Mutating a minibinder against a recombinase zinc beta ribbon protein

The target, from a recombinase zinc beta ribbon domain-containing protein of Gammaproteobacteria: MIDAICTYANTRKTYSILVFQNLSDSEIEKYRQHLECPECGGQAYYRKRSVDGKAACFGSRYHAEGCNEGRSSPQKEREVRHAVEVNQILSEQHEVVFDFFAKESKVSDSNDTSRLKKDKPVSSGTTKSHSQSPTQVRKKVLGFEKALNSLLRGSNLAESESLIEIDEGYKYKAKNLFVKFSDAEAADSPKEAKPKMYWGTLSHSDTEIEWLNPADCDDVGIPIKRHKNSILKQFNIAEKRDLEGAGLILFGKCFWNAQKTRKIIELWNADRIYISVAED

The starting minibinder, 69 residues long: MSRRERRAYLKAEEYFEYFLDFVANVPNPTLDDFLFFLEVYGITPEFGDFYRFLMEMFRAYEEELRRRR

Folding the sequences together gives this model.
Amino acid sequence: MIDAICTYANTRKTYSILVFQNLSDSEIEKYRQHLECPECGGQAYYRKRSVDGKAACFGSRYHAEGCNEGRSSPQKEREVRHAVEVNQILSEQHEVVFDFFAKESKVSDSNDTSRLKKDKPVSSGTTKSHSQSPTQVRKKVLGFEKALNSLLRGSNLAESESLIEIDEGYKYKAKNLFVKFSDAEAADSPKEAKPKMYWGTLSHSDTEIEWLNPADCDDVGIPIKRHKNSILKQFNIAEKRDLEGAGLILFGKCFWNAQKTRKIIELWNADRIYISVAED
Amino acid sequence: MSRRERRAYLKAEEYFEYFLDFVANVPNPTLDDFLFFLEVYGITPEFGDFYRFLMEMFRAYEEELRRRR
């Protein structure tokens, strides 16, 4: 995208990338959380010029189907495939296990799937059995990558009545578990906050990459300093630009800061986060 | 107890719970970790005596950790 609409303070001003990248740093930081695709209205991000010379651009992880600004890419094809897979899991099972450690790289390549026993299951969940585990022999497993990619594509996951099992048999309706950053409701204190799966798109980080700022809203902050080195290494984040336009999902708590001016989404466990770096 | 003193007491108790949460979840915290805790919760020097109280409490806790090593 070479143009974006800024809606800051209830305006609708169109910026070219050439004009926007020359704004002051404070203006960029203020406006970059209020960008939309000029065609479909999908929430958008600004990506600055990279250290290795890639041009600045606008983008969106939320382009509506058929949007001309939303070109097909290998990343979008994976996201669509994951959305279809998740919808299929939800249609086949009332209960799904969430696995924080599931690695989709073992399964995501289409060539690798030809070697699996992909006989269609006889509608799994049918209890024609013999092994004495007749009712739920094998629950399907949902991981961060599939969940995030599905949510970014606007799948039914965020609206589903299906039960998602988290740690030790805690079960949540998917519609109550997955919360977009812009829909986050903060508890009055960390003690009162209930953990949820918060997700969305990142606009930028601070200079030291200790705070992540959503593209979807301007009233949420995501502190990561305590886990910074682990997160940056795990997701191969070398510079701030790698976070611009990234998808993020984390299992954490949302609460008000002491002045009640900002919603904080805090991660307690370094393993309960996933970042989908934007693939130009 | 005056209204002002009662209001200050309630704020201190609320923010002290945040400090307890910090020490429960950050093993062997440094001053830098503590300053970031204050930043996350939006606790600034404009909180007056309570800001100083938290600073003094962290210094005492940090000294206690040194004695145990």
């Amino acid at each position: 995208m070479i143009d974006a609409i800024c809606t800051y303070a209830n305006t609708r001003k169109t910026y070219s990338i050439l004009v926007f990248q020359n704004l002051s740093d404070s203006e960029i930081e203020k406006y970059r959380q209020h960008l939309e695709c000029p065609e479909c209205g999908g929430q958008a991000y600004y990506r600055k010029r990279s250290v290795d010379g890639k041009a600045a651009c606008f983008g969106s992880r939320y382009h509506a189907e058929g949007c001309n600004e939303g070109r097909s890419s290998p990343q979008k094809e994976r996201e669509v495939r994951h959305a279809v897979e998740v919808n299929q899991i939800l249609s086949e099972q009332h209960e799904v296990v969430f696995d924080f450690f599931a690695k989709e790289s073992k399964v995501s390549d289409s060539n690798d799937t030809s070697r699996l026993k992909k006989d269609k299951p006889v509608s799994s969940g049918t209890t024609k059995s013999h092994s004495q585990s007749p009712t739920q022999v094998r629950k399907k497993v949902l991981g961060f990558e599939k969940a995030l990619n599905s949510l970014l594509r606007g799948s039914n996951l965020a609206e589903s009545e299906s039960l998602i099992e988290i740690d030790e048999g805690y079960k949540y309706k998917a519609k109550n578990l997955f919360v977009k950053f812009s829909d986050a409701e903060a508890a009055d204190s960390p003690k009162e906050a209930k953990p949820k799966m918060y997700w969305g798109t990142l606009s930028h980080s601070d200079t030291e990459i200790e705070w992540l700022n959503p593209a979807d809203c301007d009233d949420v902050g995501i502190p990561i300093k305590r886990h910074k080195n682990s997160i940056l290494k795990q997701f191969n984040i070398a510079e701030k630009r790698d976070l611009e336009g990234a998808g993020l999902i984390l299992f954490g708590k949302c609460f008000w800061n002491a002045q009640k001016t900002r919603k904080i989404i805090e991660l307690w466990n370094a393993d309960r986060i996933y970042i989908s770096v934007a693939e130009d | 107890m005056s209204r002002r003193e009662r209001r200050a007491y309630l704020k201190a108790e609320e923010y002290f719970e945040y400090f307890l949460d910090f020490v429960a979840n950050v093993p062997n915290p440094t001053l830098d970790d503590f300053l970031f805790f204050l930043e996350v919760y939006g606790i600034t020097p404009e909180f007056g005596d309570f800001y100083r109280f938290l600073m003094e409490m962290f210094r005492a806790y940090e000294e206690e950790l040194r004695r145990r090593r």

The site spans strands, loops and a little helix on the target. From binder helix 1, Tyr18 rests on target Ser189 and Pro190, and Tyr15 on Ala258. From helix 2, Phe36 and Val40 cover target Trp211 and Pro223, Glu39 hydrogen-bonds to Trp211, and Asp32 forms a salt bridge with Lys225. Binder Tyr41 lies against target Pro190 and Phe255, and its backbone hydrogen-bonds to that of Ala258.

All structures here are computed models, and all binding outcomes are predictions drawn from them rather than measurements. Each mutant is compared with its parent, the best design so far.

The D21E mutant is predicted to be a far stronger binder than its parent. On helix 1, Asp21 grazes target Pro190 and Trp268, whereas Glu21 grazes Pro190, Lys191 and Lys253. The extra methylene may bring the negative charge nearer the lysines. Elsewhere, binder Phe22 gains packing on target Arg226 and Glu266, and Ile43 on Ala258, while Val26 eases off Arg226 and Phe36 off Glu210. This mutant becomes the parent.

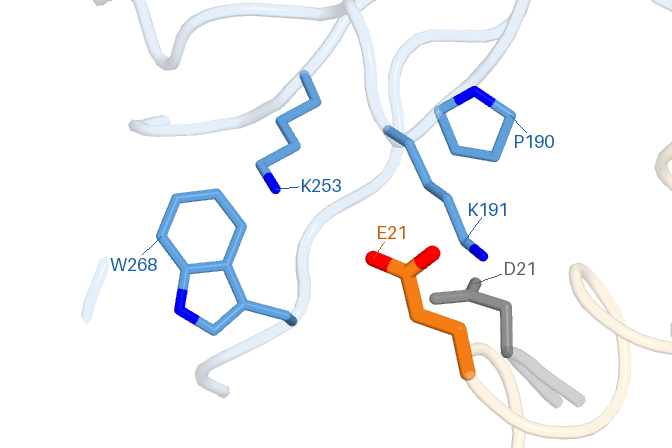
D21E near target Pro190, Lys191, Lys253 and Trp268, with the old side chain gray, the new one orange and target residues blue. Dashes in these pictures mark polar contacts in a single prediction; the text goes by what most predictions agree on, which may be fewer bonds.

With E39L, the binder's predicted hold loosens sharply. Glu39 hydrogen-bonds to target Trp211, despite the like charge of Glu210 nearby. Leucine removes that repulsion but cannot make the bond, and the mutant has no reliable placement on the target. The bond seems worth more than the repulsion costs.

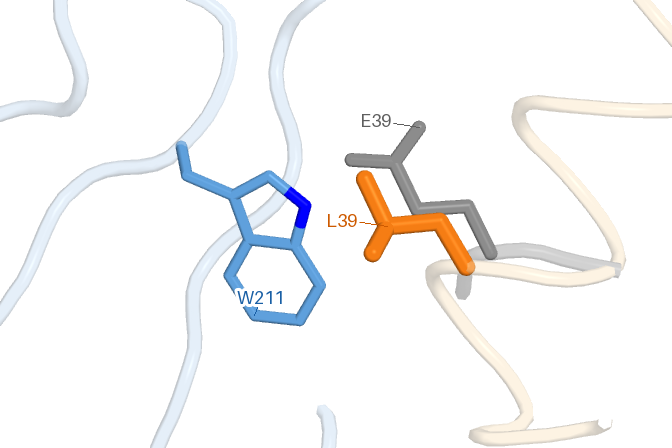
E39L beside target Trp211.

According to the prediction, E39M binds far worse than the parent. Methionine is more flexible than leucine and often suits aromatic neighbors, yet no dependable complex emerges. This again suggests that target Trp211 needs a good acceptor for its indole NH.

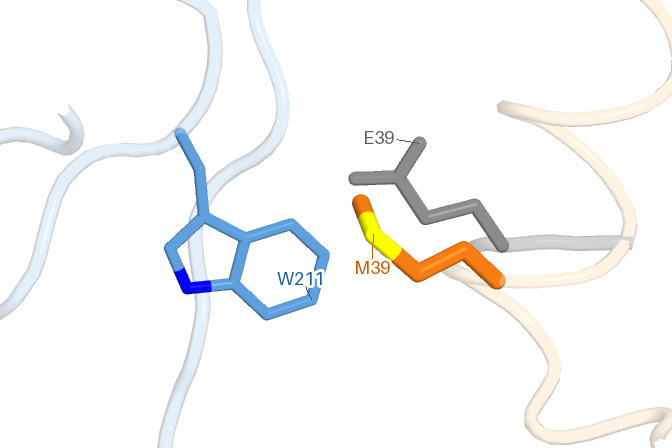
E39M beside target Trp211.

The E21Q+F36E+P45K+R59E mutant is a far weaker binder in the model, with no settled position. It neutralizes Glu21 and puts a carboxylate where the Phe36 ring lies on target Pro223 and Lys225. Binder Pro45 and Arg59 make no consistent contact, so the first two mutations are likelier causes, though neither is isolated.

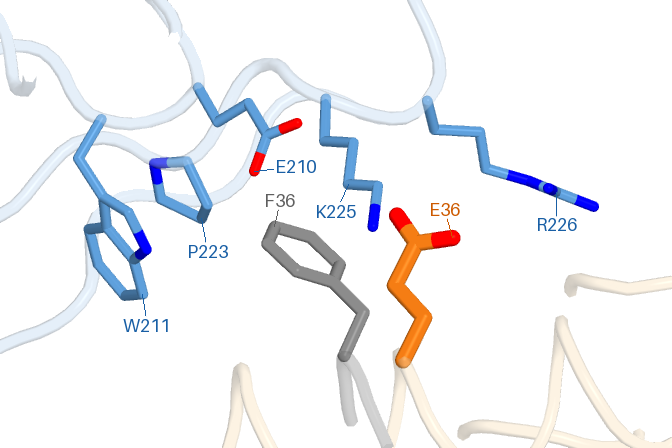
F36E among target Glu210, Trp211, Pro223, Lys225 and Arg226.

With Y18N, the computed hold loosens. Tyr18 covers target Ser189 and Pro190, while asparagine keeps only Pro190. The small amide probably cannot replace the broad face of the ring.

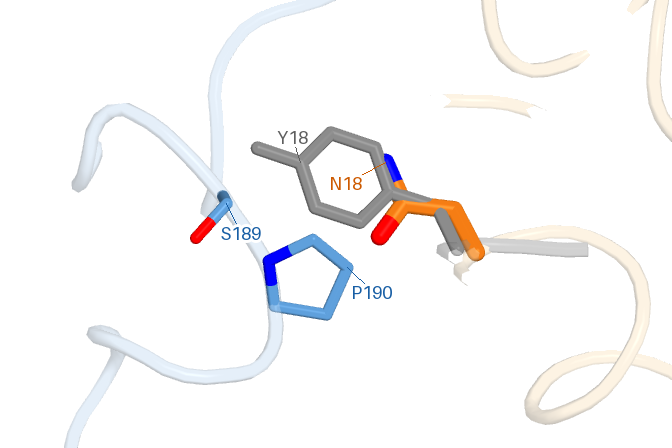
Y18N beside target Ser189 and Pro190.

The prediction has Y18Q+V23L+V26T+E39V binding far worse than the parent, without a trustworthy docking. Binder Val23 and Val26 only brush target Arg226. The other mutations remove the Tyr18 ring and the Glu39 hydrogen bond, both at positions where single substitutions are already costly.

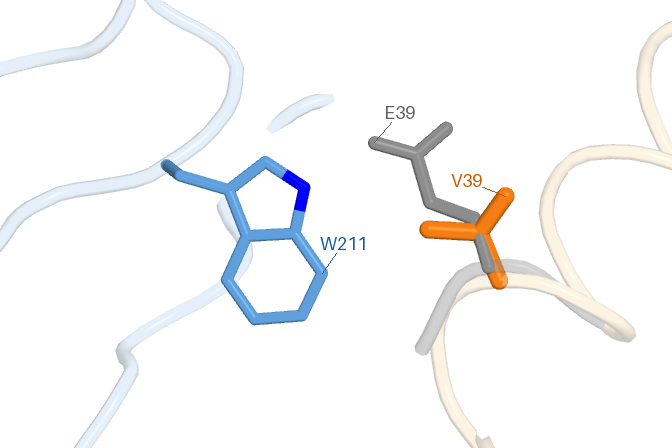
E39V beside target Trp211, overlaid on the parent's pose.

The Y15H+E21G+F36K+E39L mutant is expected to be a far weaker binder, and its placement is uncertain. E39L alone could account for this. In addition, Lys36 puts a positive charge where the parent meets target Lys225, Gly21 may destabilize helix 1, and His15 offers target Ala258 a smaller ring.

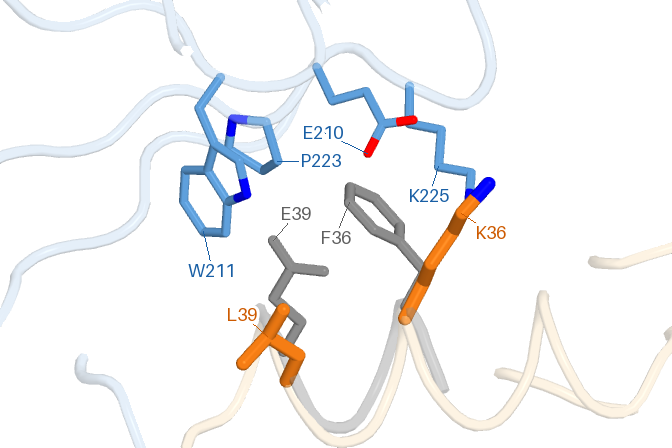
F36K+E39L overlaid on the parent's pose, with target Glu210, Trp211, Pro223 and Lys225.

With Y18I, the modeled grip weakens. Isoleucine keeps target Pro190 but loses Ser189, and the binder shifts. Binder Glu14 gains hydrogen bonds to Ser189 and the Lys191 backbone, while Phe22 loses its packing on target Arg226 and Glu266, and Val40 on Ile264. Hydrophobicity alone appears insufficient at position 18.

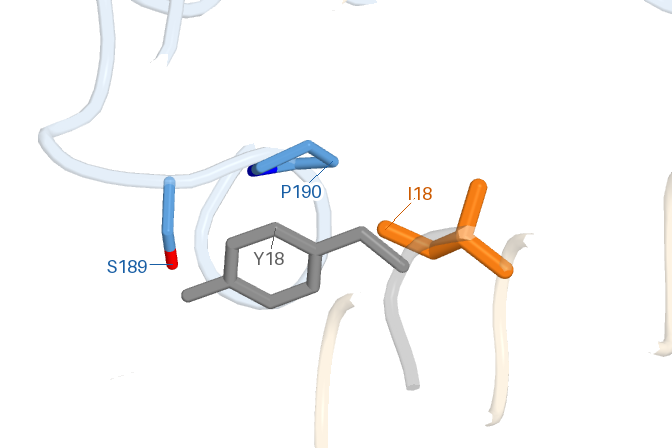
Y18I beside target Ser189 and Pro190.

By prediction, V26A+D32N+V40T+Y41F binds far worse than the parent. Ala26 loses a light touch on target Arg226, and neutral Asn32 gives up the salt bridge to Lys225. The more polar Thr40 keeps target Trp211 but loses Pro223 and Ile264. Phe41 preserves the tyrosine's contacts and adds target Asn257, so the losses at 32 and 40 are the more plausible causes.

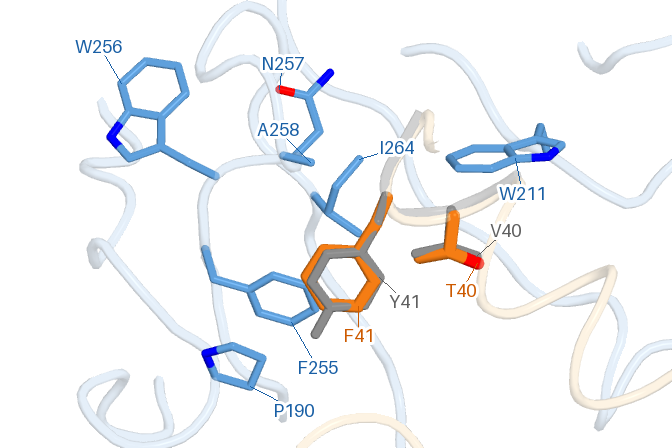
V40T+Y41F with target residues including Pro190, Trp211, Phe255, Asn257 and Ile264.

The V40Y mutant is predicted to be a much weaker binder. Val40 fits among target Trp211, Pro223 and Ile264, a nonpolar patch on the strands. With tyrosine the model finds no convincing fit, presumably because the ring is too large for that space.

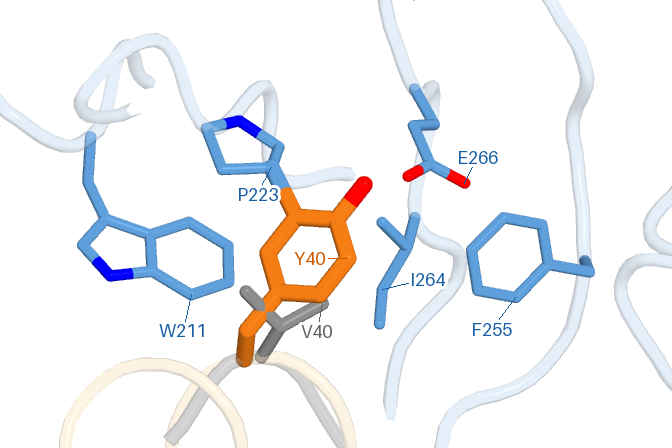
V40Y among target Trp211, Pro223, Phe255, Ile264 and Glu266.

With F47D, the predicted hold is about unchanged. Phe47, in a binder loop, leans on target Ala258 and Gln259, whereas aspartate hydrogen-bonds to Gln259. The polar contact seems to repay the lost packing, and the parent stays as it is.

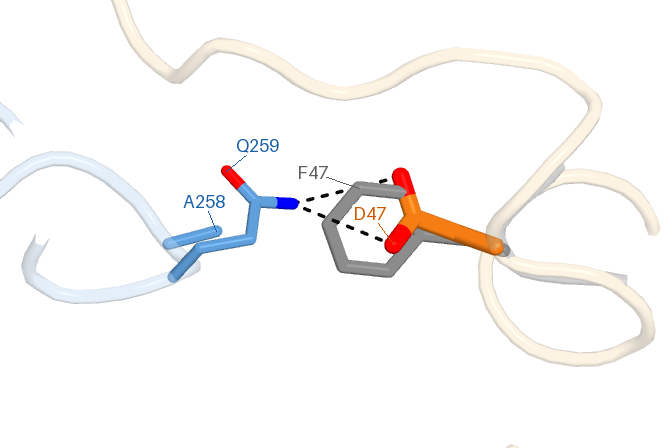
F47D beside target Ala258 and Gln259.

In the model, Y18I+E21S+V40L+Y41M binds far worse, with no well-defined complex. To the already unfavorable Y18I it adds loss of the Glu21 charge, extra bulk at position 40, and removal of the ring facing target Pro190 and Phe255. Their shares cannot be separated.

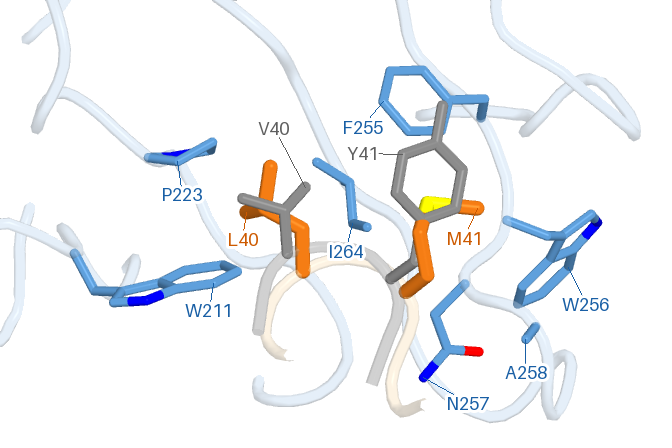
V40L+Y41M with target residues including Trp211, Pro223, Phe255, Ala258 and Ile264.

The Y18R+F22N+V23D+Y41D mutant is computed to be a far weaker binder and cannot be placed reliably. Three rings go at once: Tyr18 from target Ser189 and Pro190, Phe22 from Arg226 and Glu266, and Tyr41 from Pro190 and Phe255. Polar replacements probably cover these surfaces poorly, and Asp23 may also unsettle helix 1.

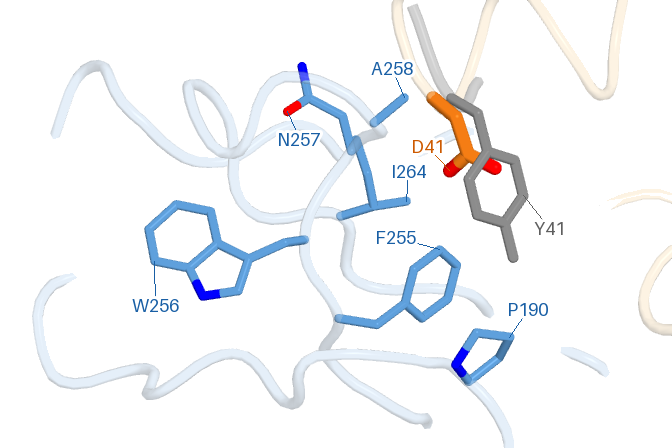
Y41D overlaid on the parent's pose, with target residues including Pro190, Phe255 and Ala258.

With K11L+E13L+I43V+F47M, the predicted hold tightens. Leu11 loses the lysine's faint contact with target Ala258, and position 13 has no consistent contact before or after. In the loop, Val43 only skims Ala258, where isoleucine packs, and Met47 keeps Gln259 but leaves Ala258. Binder Tyr18 gains target Lys191, while Val40 loses Ile264. These contacts do not readily explain the gain, and no single mutation can take credit. This mutant becomes the parent.

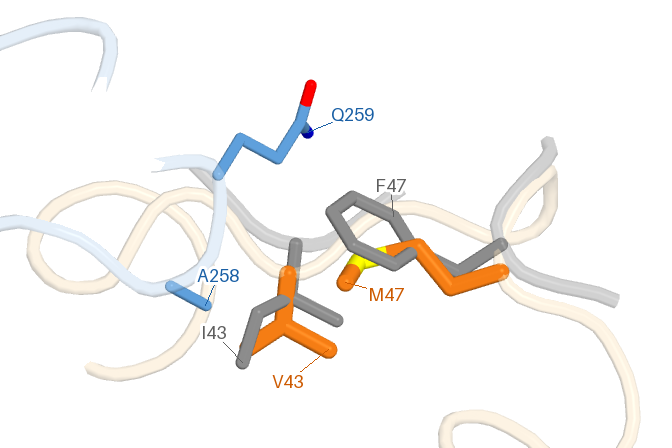
I43V+F47M beside target Ala258 and Gln259.

According to the prediction, E17R+E21M+N25L+M47G binds far worse than this parent, and its docking is unresolved. Glu17 forms a salt bridge with target Lys191, and Glu21 lies close by, so reversing one charge and removing the other likely turns attraction into repulsion. Gly47 also removes the side chain resting on target Gln259, while Leu25 replaces a residue that hardly reaches Trp268.

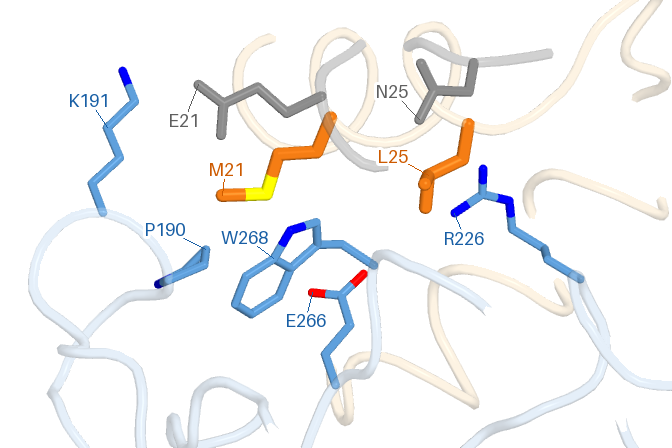
E21M+N25L overlaid on the parent's pose, with target Pro190, Lys191, Arg226, Glu266 and Trp268.

The Y18D mutant is predicted to be a far weaker binder than the parent. Tyr18 now spans target Ser189, Pro190 and Lys191, but aspartate retains only Pro190. A negative charge near Lys191 apparently cannot make up for the ring's reach and surface.

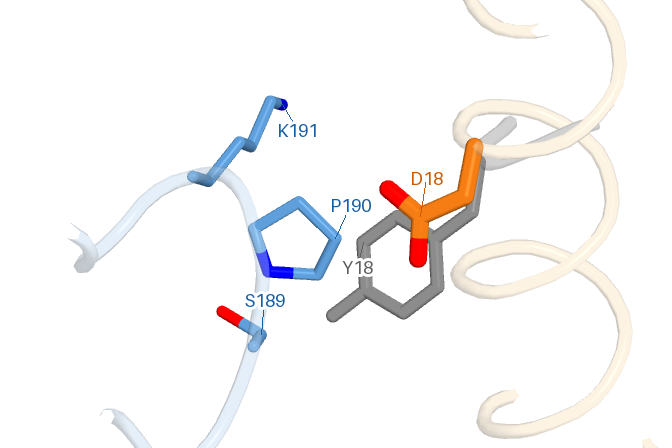
Y18D beside target Ser189, Pro190 and Lys191.

The best design overall carries K11L+E13L+D21E+I43V+F47M. It is predicted to bind far better than the starting minibinder, through a confidently modeled interface.

Its sequence: MSRRERRAYLLALEYFEYFLEFVANVPNPTLDDFLFFLEVYGVTPEMGDFYRFLMEMFRAYEEELRRRR

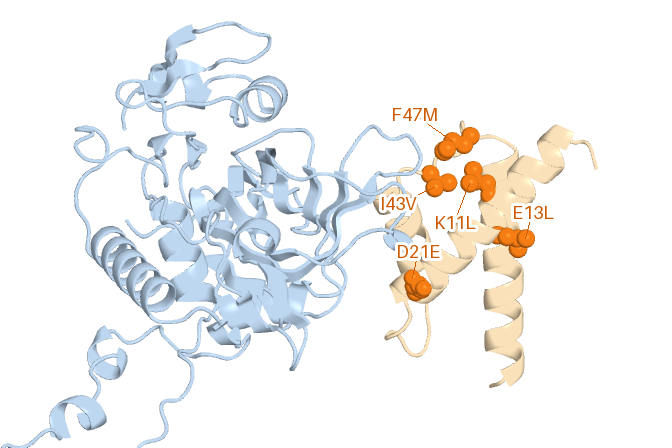
The final complex, with the target pale blue, the binder pale orange and the side chains that differ from the start as orange spheres.

On binder helix 1, the predictions favor tyrosine at 18 over target Ser189, Pro190 and Lys191, and glutamate over aspartate at 21. On helix 2, they favor glutamate at 39 to hydrogen-bond with target Trp211, and a compact valine at 40 against Trp211 and Pro223. The best model also uses aromatic rings at binder positions 15, 22, 36 and 41, and salt bridges from Glu17 and Asp32 to target Lys191 and Lys225, although these positions are tested only in combination. Binder position 47 is more tolerant, meeting target Gln259 by either packing or a hydrogen bond.

The predictions argue against smaller, nonaromatic residues at 18, nonpolar ones at 39 and a bulky ring at 40. Less directly, they also disfavor putting charges in place of the interface rings or stripping away the acids that face the target's lysines.